# Swapping side chains on a nanobody against ribosomal protein S7

Target, 40S ribosomal protein S7 from Pentapetalae (possibly just one domain): MYTSRQKIHKDKDAEPTEFEESVAQALFDMENTNQELKSELKDLYINSALQIDVSGNRKAVVIHVPYRLRKAFRKIHVRLVRELEKKFSGKVPFELFSY

Starting nanobody: DVQLVESGGGLVHPGGSLRLSCAASGRTFSIVLMGWFRQAPGKDREFVAAIFWSTGITYYADSVQGRFTISRDNDKNSVYLQMNSLKPEDTAVYYCAAPSLDSYYGEVLRYGYWGRGTQVTVSS

The site is mostly strand surface: target S48 to H64 and E95 to F97, with T17, P93 and Y99 in loops. It mixes hydrophobic side chains (L50, I52, V54, V62, F97) with charged ones (D53, R58, E95).

Structures and binding changes alike come from a computational model, not from measurement. Numbering is sequential along each chain, without an antibody scheme. Every swap is in the binder, and each mutant is built on the working design, the best so far.

## 1. F52->L/S54->I/P99->I/E107->R

Within the binder, these swaps increase predicted affinity for the target. In CDR2, L52 keeps only target A60 of phenylalanine's four partners. Binder I54 trades serine's hydrogen bond to target E95 for one through its backbone, and lies against target E95 and F97, which plausibly suits a hydrophobic side chain. In CDR3, I99 and R107 only graze the target. No single swap can take the credit, and all four enter the working design.

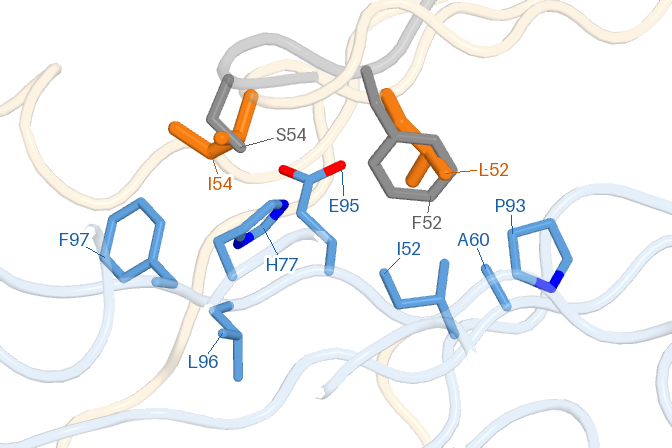
F52->L/S54->I near target A60, E95 and F97, with old side chains gray, new ones orange and target residues blue. Here and below, any dashes link polar atoms that lie close in one sampled model; the text counts only contacts that most of the models share.

## 2. V32->F/L52->N/L109->K/Y111->A

With the working design as the baseline, this set sharply lowers predicted affinity. No reliable pose emerges, so only the old contacts can guide us. Binder L109 lies on target L50 and I52, an awkward place for lysine's charge, and alanine lacks the ring that binder Y111 rests on target V54.

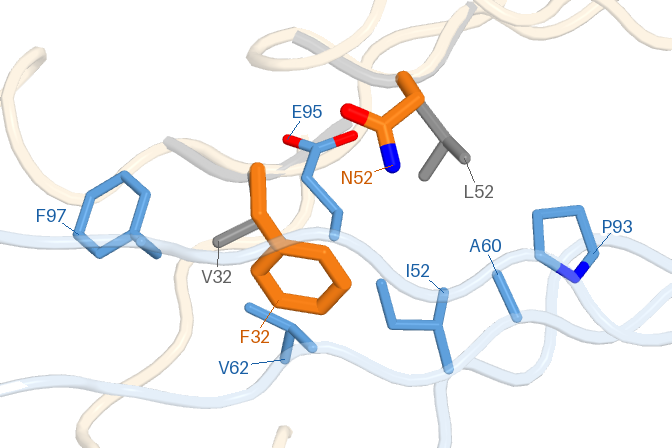
V32->F/L52->N laid onto the working design's pose, near target I52, A60 and F97.

## 3. S30->L/I54->K/T55->W/L109->M

The modelled complex is likely far looser than with the working design, and its geometry is uncertain. Tryptophan removes the hydroxyl that binder T55 offers target E95, while lysine puts a charge beside target F97. Either could outweigh the conservative methionine swap.

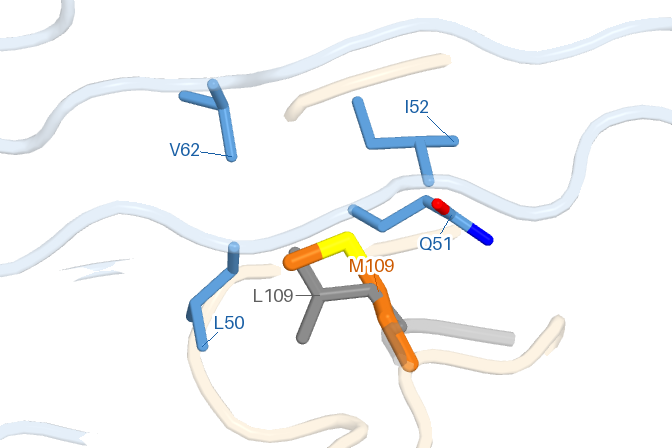
L109->M overlaid on the earlier pose, by target L50, Q51 and I52.

## 4. L52->S/Y59->H/S103->N/Y111->N

It would seem that these swaps leave predicted affinity much lower. The binder finds no dependable placement. Its Y59 and Y111 both contact target V54, so smaller polar replacements may uncover that hydrophobic spot.

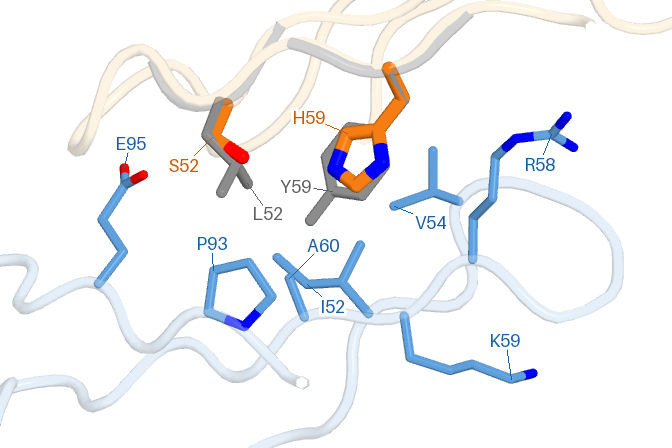
Y59->H/L52->S overlaid on the earlier pose, by target V54, R58 and A60.

## 5. V32->L/T55->S

This pair does not appreciably alter predicted affinity. The longer L32 in CDR1 adds target V62 to I52 and F97. Binder S55 keeps threonine's hydrogen bonds to target E95, though binder I54 loses its backbone bond there. Both swaps look tolerated, but the working design stays.

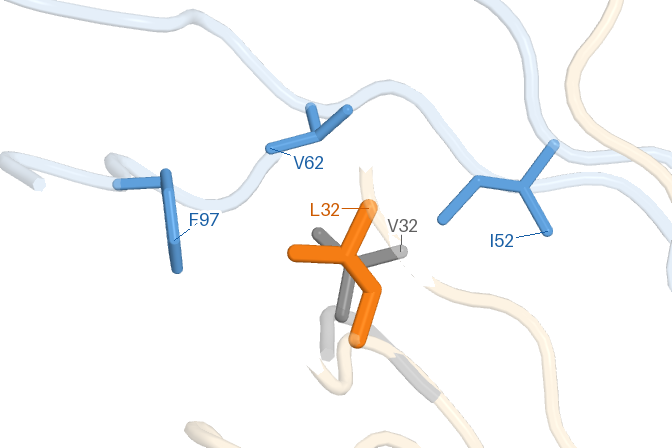
V32->L beside target I52, V62 and F97.

## 6. F29->S/L52->K/G106->S/R107->S

Against the working design, computed affinity drops steeply, with no trustworthy pose. Serine gives up the ring that binder F29 sets against target Y99, and lysine brings a charge to target A60. Binder positions 106 and 107 have little contact to lose, making them weaker suspects.

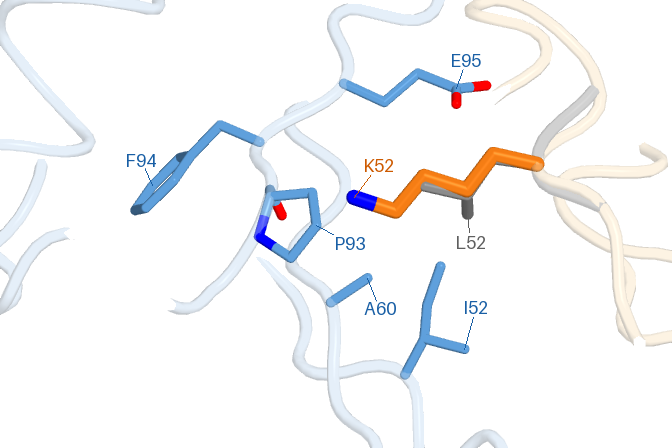
L52->K overlaid on the earlier pose, by target A60, P93 and E95.

## 7. L33->A/I54->A/R110->D/Y111->D

This complex is predicted to be much looser, and the model cannot settle on a structure. Binder R110 forms a salt bridge with target D53, which aspartate would probably repel. The other swaps strip hydrophobic cover from target V54 and F97.

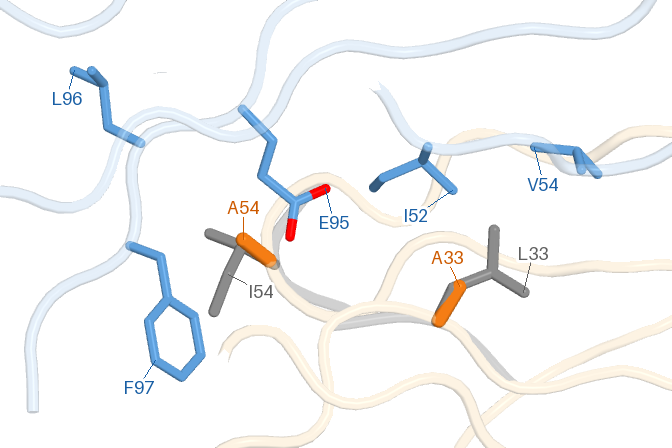
I54->A/L33->A overlaid on the earlier pose, by target V54, E95 and F97.

## 8. Y59->Q/Y111->F

These two appear to leave modelled affinity lower. Binder Q59 still bonds to the backbone of target K59 but no longer reaches target V54. Binder F111 still touches that valine but has no hydroxyl to bond with its backbone. Binder L33 loses it too, so a weaker grip on target V54 is a reasonable explanation.

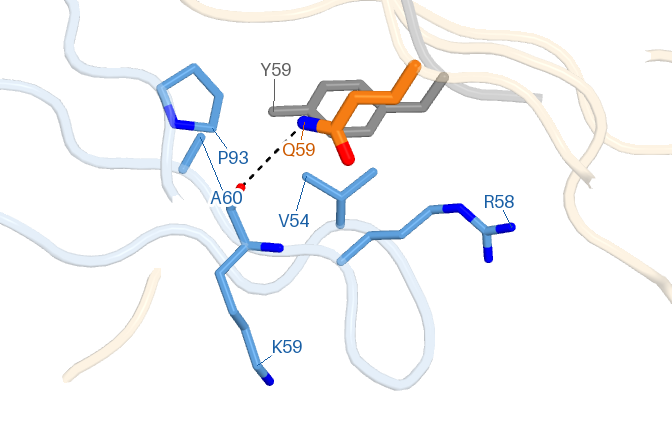
Y59->Q beside target V54, R58 and K59.

## 9. S30->L/V32->W/W53->R/V108->Q

Within the binder, this combination greatly decreases predicted affinity. Binder W32 touches target V62 and F97 but loses I52, and binder Q108 loses target D53. Binder L109's backbone bonds to target Q51 and D53 also vanish, along with R110's salt bridge. CDR3 seems to have come off the strand edge, though which swap dislodges it is unclear.

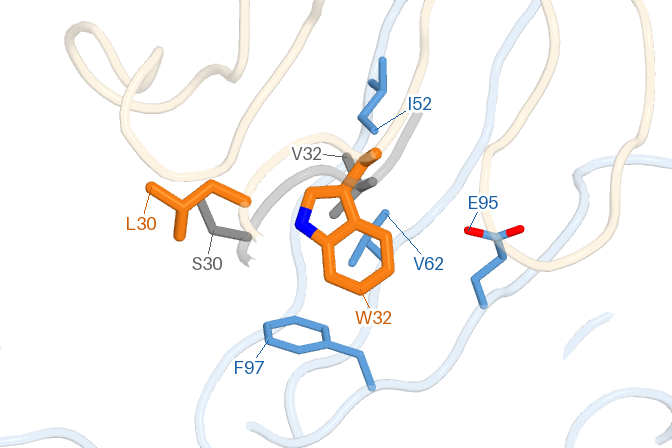
V32->W/S30->L near target I52, V62 and F97.

## 10. L33->N/I57->M/L101->E/Y104->V

Relative to the working design, predicted affinity falls a long way, and no credible pose remains. Binder L101 sits against target F97 and Y99, and binder L33 against target V54. Glutamate and asparagine are probably costly to bury on such surfaces.

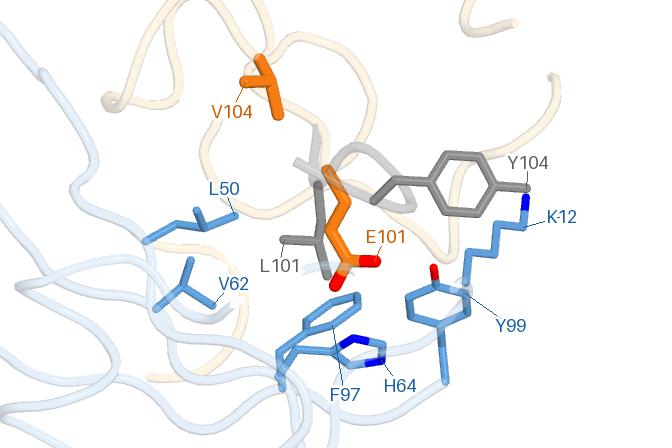
L101->E/Y104->V overlaid on the earlier pose, near target L50, F97 and Y99.

## 11. T55->S/V108->T

The modelled complex is likely no tighter or looser than before. Binder S55 again keeps both hydrogen bonds to target E95, suggesting that the hydroxyl matters more than threonine's methyl. Binder T108, shaped much like valine, stays against target D53. Neither swap is kept here.

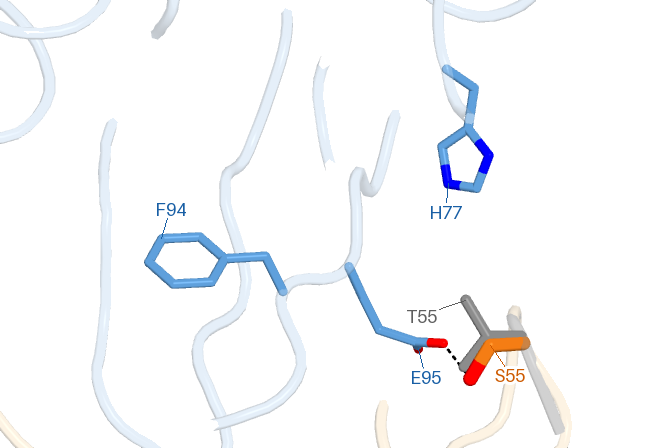
T55->S beside target F94 and E95.

## 12. L33->S/I99->T/Y104->D/R110->H

It would seem that this set leaves computed affinity far lower, without a convincing pose. Histidine is shorter than arginine and mostly neutral, so it is a poor substitute opposite target D53. Binder L33 is again replaced by something less able to cover target V54.

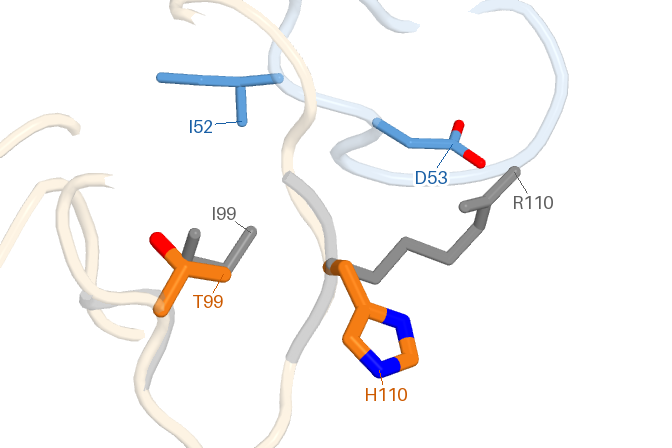
R110->H/I99->T overlaid on the earlier pose, by target I52 and D53.

## 13. V32->F/L101->Y/V108->S/R110->Y

These swaps strongly decrease predicted affinity and leave the docking unresolved. Tyrosine at binder 110 cannot form the salt bridge to target D53, and a ring at binder 32 may crowd target I52 and F97. The effect of binder Y101 cannot be separated from theirs.

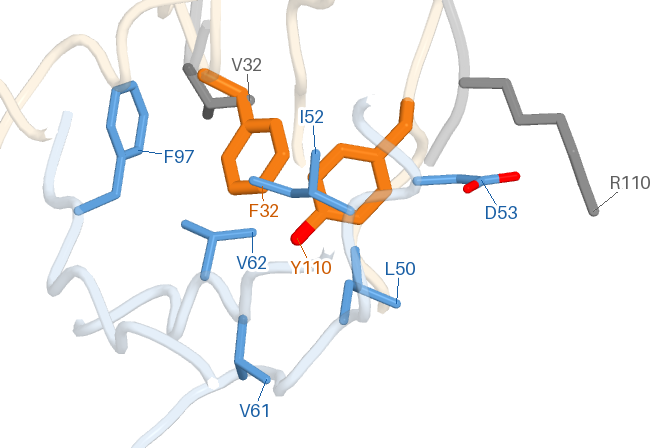
V32->F/R110->Y overlaid on the earlier pose, by target I52, D53 and F97.

## 14. I57->T/Y59->R

From the working design's baseline, this pair lowers predicted affinity drastically. No pose is reliable, but arginine would put a positive charge where binder Y59 lies against target R58, inviting repulsion. Threonine also offers target P93 less hydrophobic surface than binder I57 does.

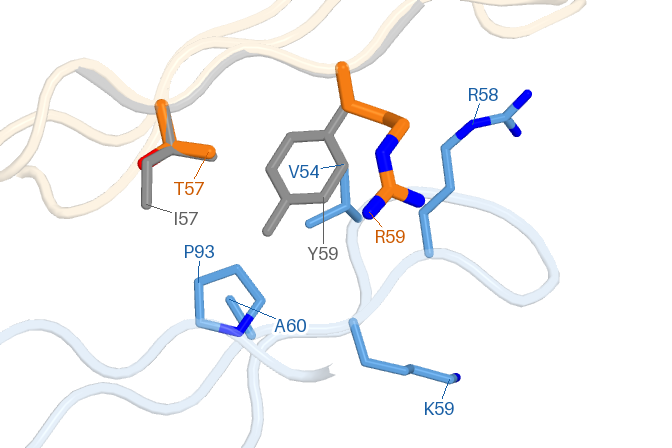
Y59->R/I57->T overlaid on the earlier pose, by target V54, R58 and P93.

## 15. A50->I/T55->H/Y59->Q/Y111->V

The complex is expected to be far looser, and its arrangement is doubtful. Both binder tyrosines around target V54 are gone, as is the hydroxyl facing target E95. Binder A50 only brushes target V54, and whether isoleucine fits there remains unknown.

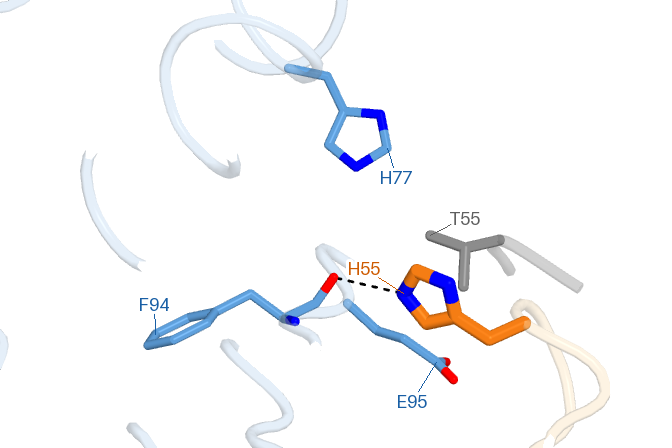
T55->H near target F94 and E95.

## 16. L52->F/Y105->K/R107->E/V108->I

These swaps seem to leave predicted affinity lower. Binder F52 regains target E95, while neighboring I54 loses its hold on that residue and framework F47 loses target R58. Yet binder E107 gains hydrogen bonds to target T17 and the Q51 backbone. With gains and losses on both sides, the contacts do not clearly explain the decline.

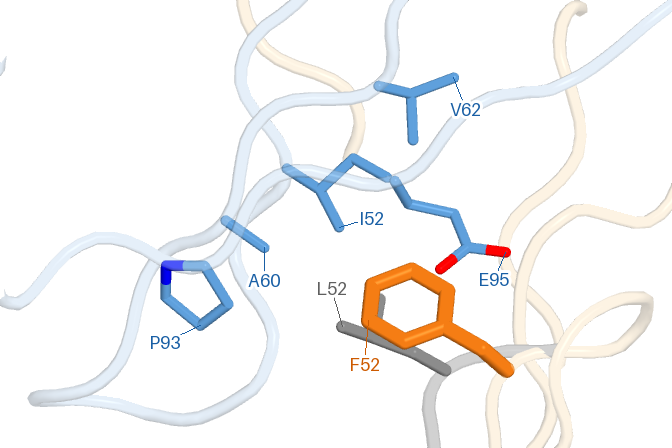
L52->F beside target A60, P93 and E95.

## 17. F29->W/V32->L/T55->S/L101->W

Within the binder, these changes increase predicted affinity. Binder W29 touches target F97 as well as Y99. Binder W101 leaves target Y99 but spreads across L50, V62, H64 and F97. Since V32->L/T55->S was neutral in mutant 5, the gain probably comes from one or both tryptophans covering more of this hydrophobic face. All four swaps join the working design.

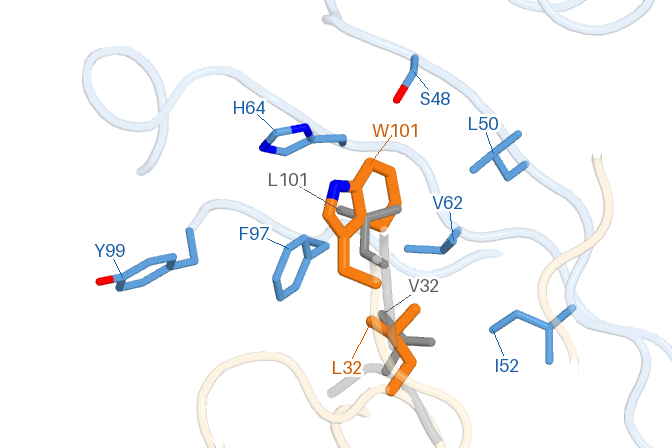
L101->W/V32->L near target L50, V62, H64 and F97.

## 18. W101->Y/G106->T

With the updated working design as the baseline, this pair raises predicted affinity. Binder Y101 gives up target V62, keeps L50, H64 and F97, and adds a hydrogen bond to H64. A ring with a polar tip plausibly suits this spot, so mutant 13 more likely suffered from its other swaps. Binder T106 only skims target T17 and L50, but neighboring R107 gains a backbone bond to target Q51, so either swap could be responsible. Both are kept.

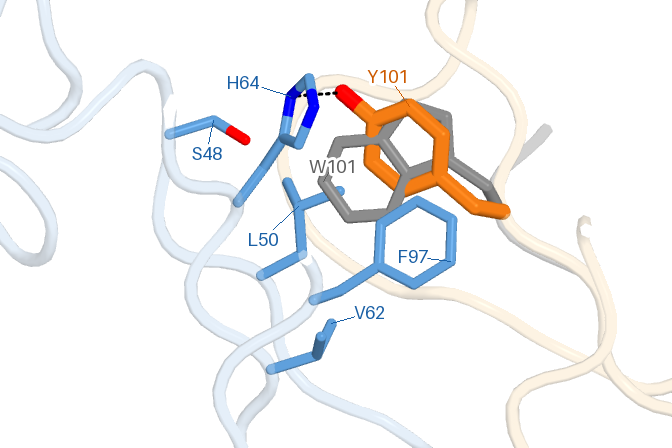
W101->Y beside target L50, H64 and F97.

## What this target wants

Mutant 18 is the best overall, with a confidently modelled interface and much stronger predicted binding than the starting nanobody.

Its sequence: DVQLVESGGGLVHPGGSLRLSCAASGRTWSILLMGWFRQAPGKDREFVAAILWISGITYYADSVQGRFTISRDNDKNSVYLQMNSLKPEDTAVYYCAAISYDSYYTRVLRYGYWGRGTQVTVSS

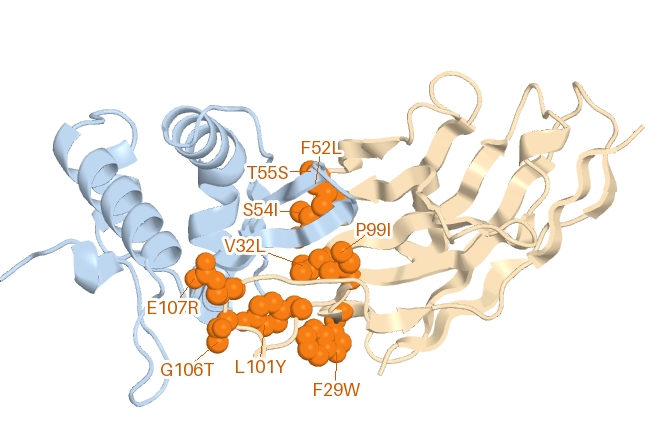
The final complex, with the target pale blue, the binder pale orange and side chains that differ from the start as orange spheres.

The predictions favor covering the target's hydrophobic face around L50, V62, F97 and Y99. On the binder, that means large rings at 29 and 101, aliphatic side chains at 32 and 54, and leucine at 52 against target A60. Tyrosine at binder 101 can also bond to target H64.

They also favor surrounding target V54 with binder L33, F47, Y59 and Y111, whose tyrosines add hydrogen bonds to the target's backbone. Along the strand edge, binder L109 should keep its backbone pairing with target Q51 and D53, and R110 its salt bridge to target D53. Target E95 is well served by serine or threonine at binder 55.

The things to avoid are rings at binder 32 or 55, small or polar replacements at 33 or 52, a charge at 101, and loss of Y59, R110 or Y111. Those changes always came with other swaps, so each is a warning from the predictions rather than an isolated effect.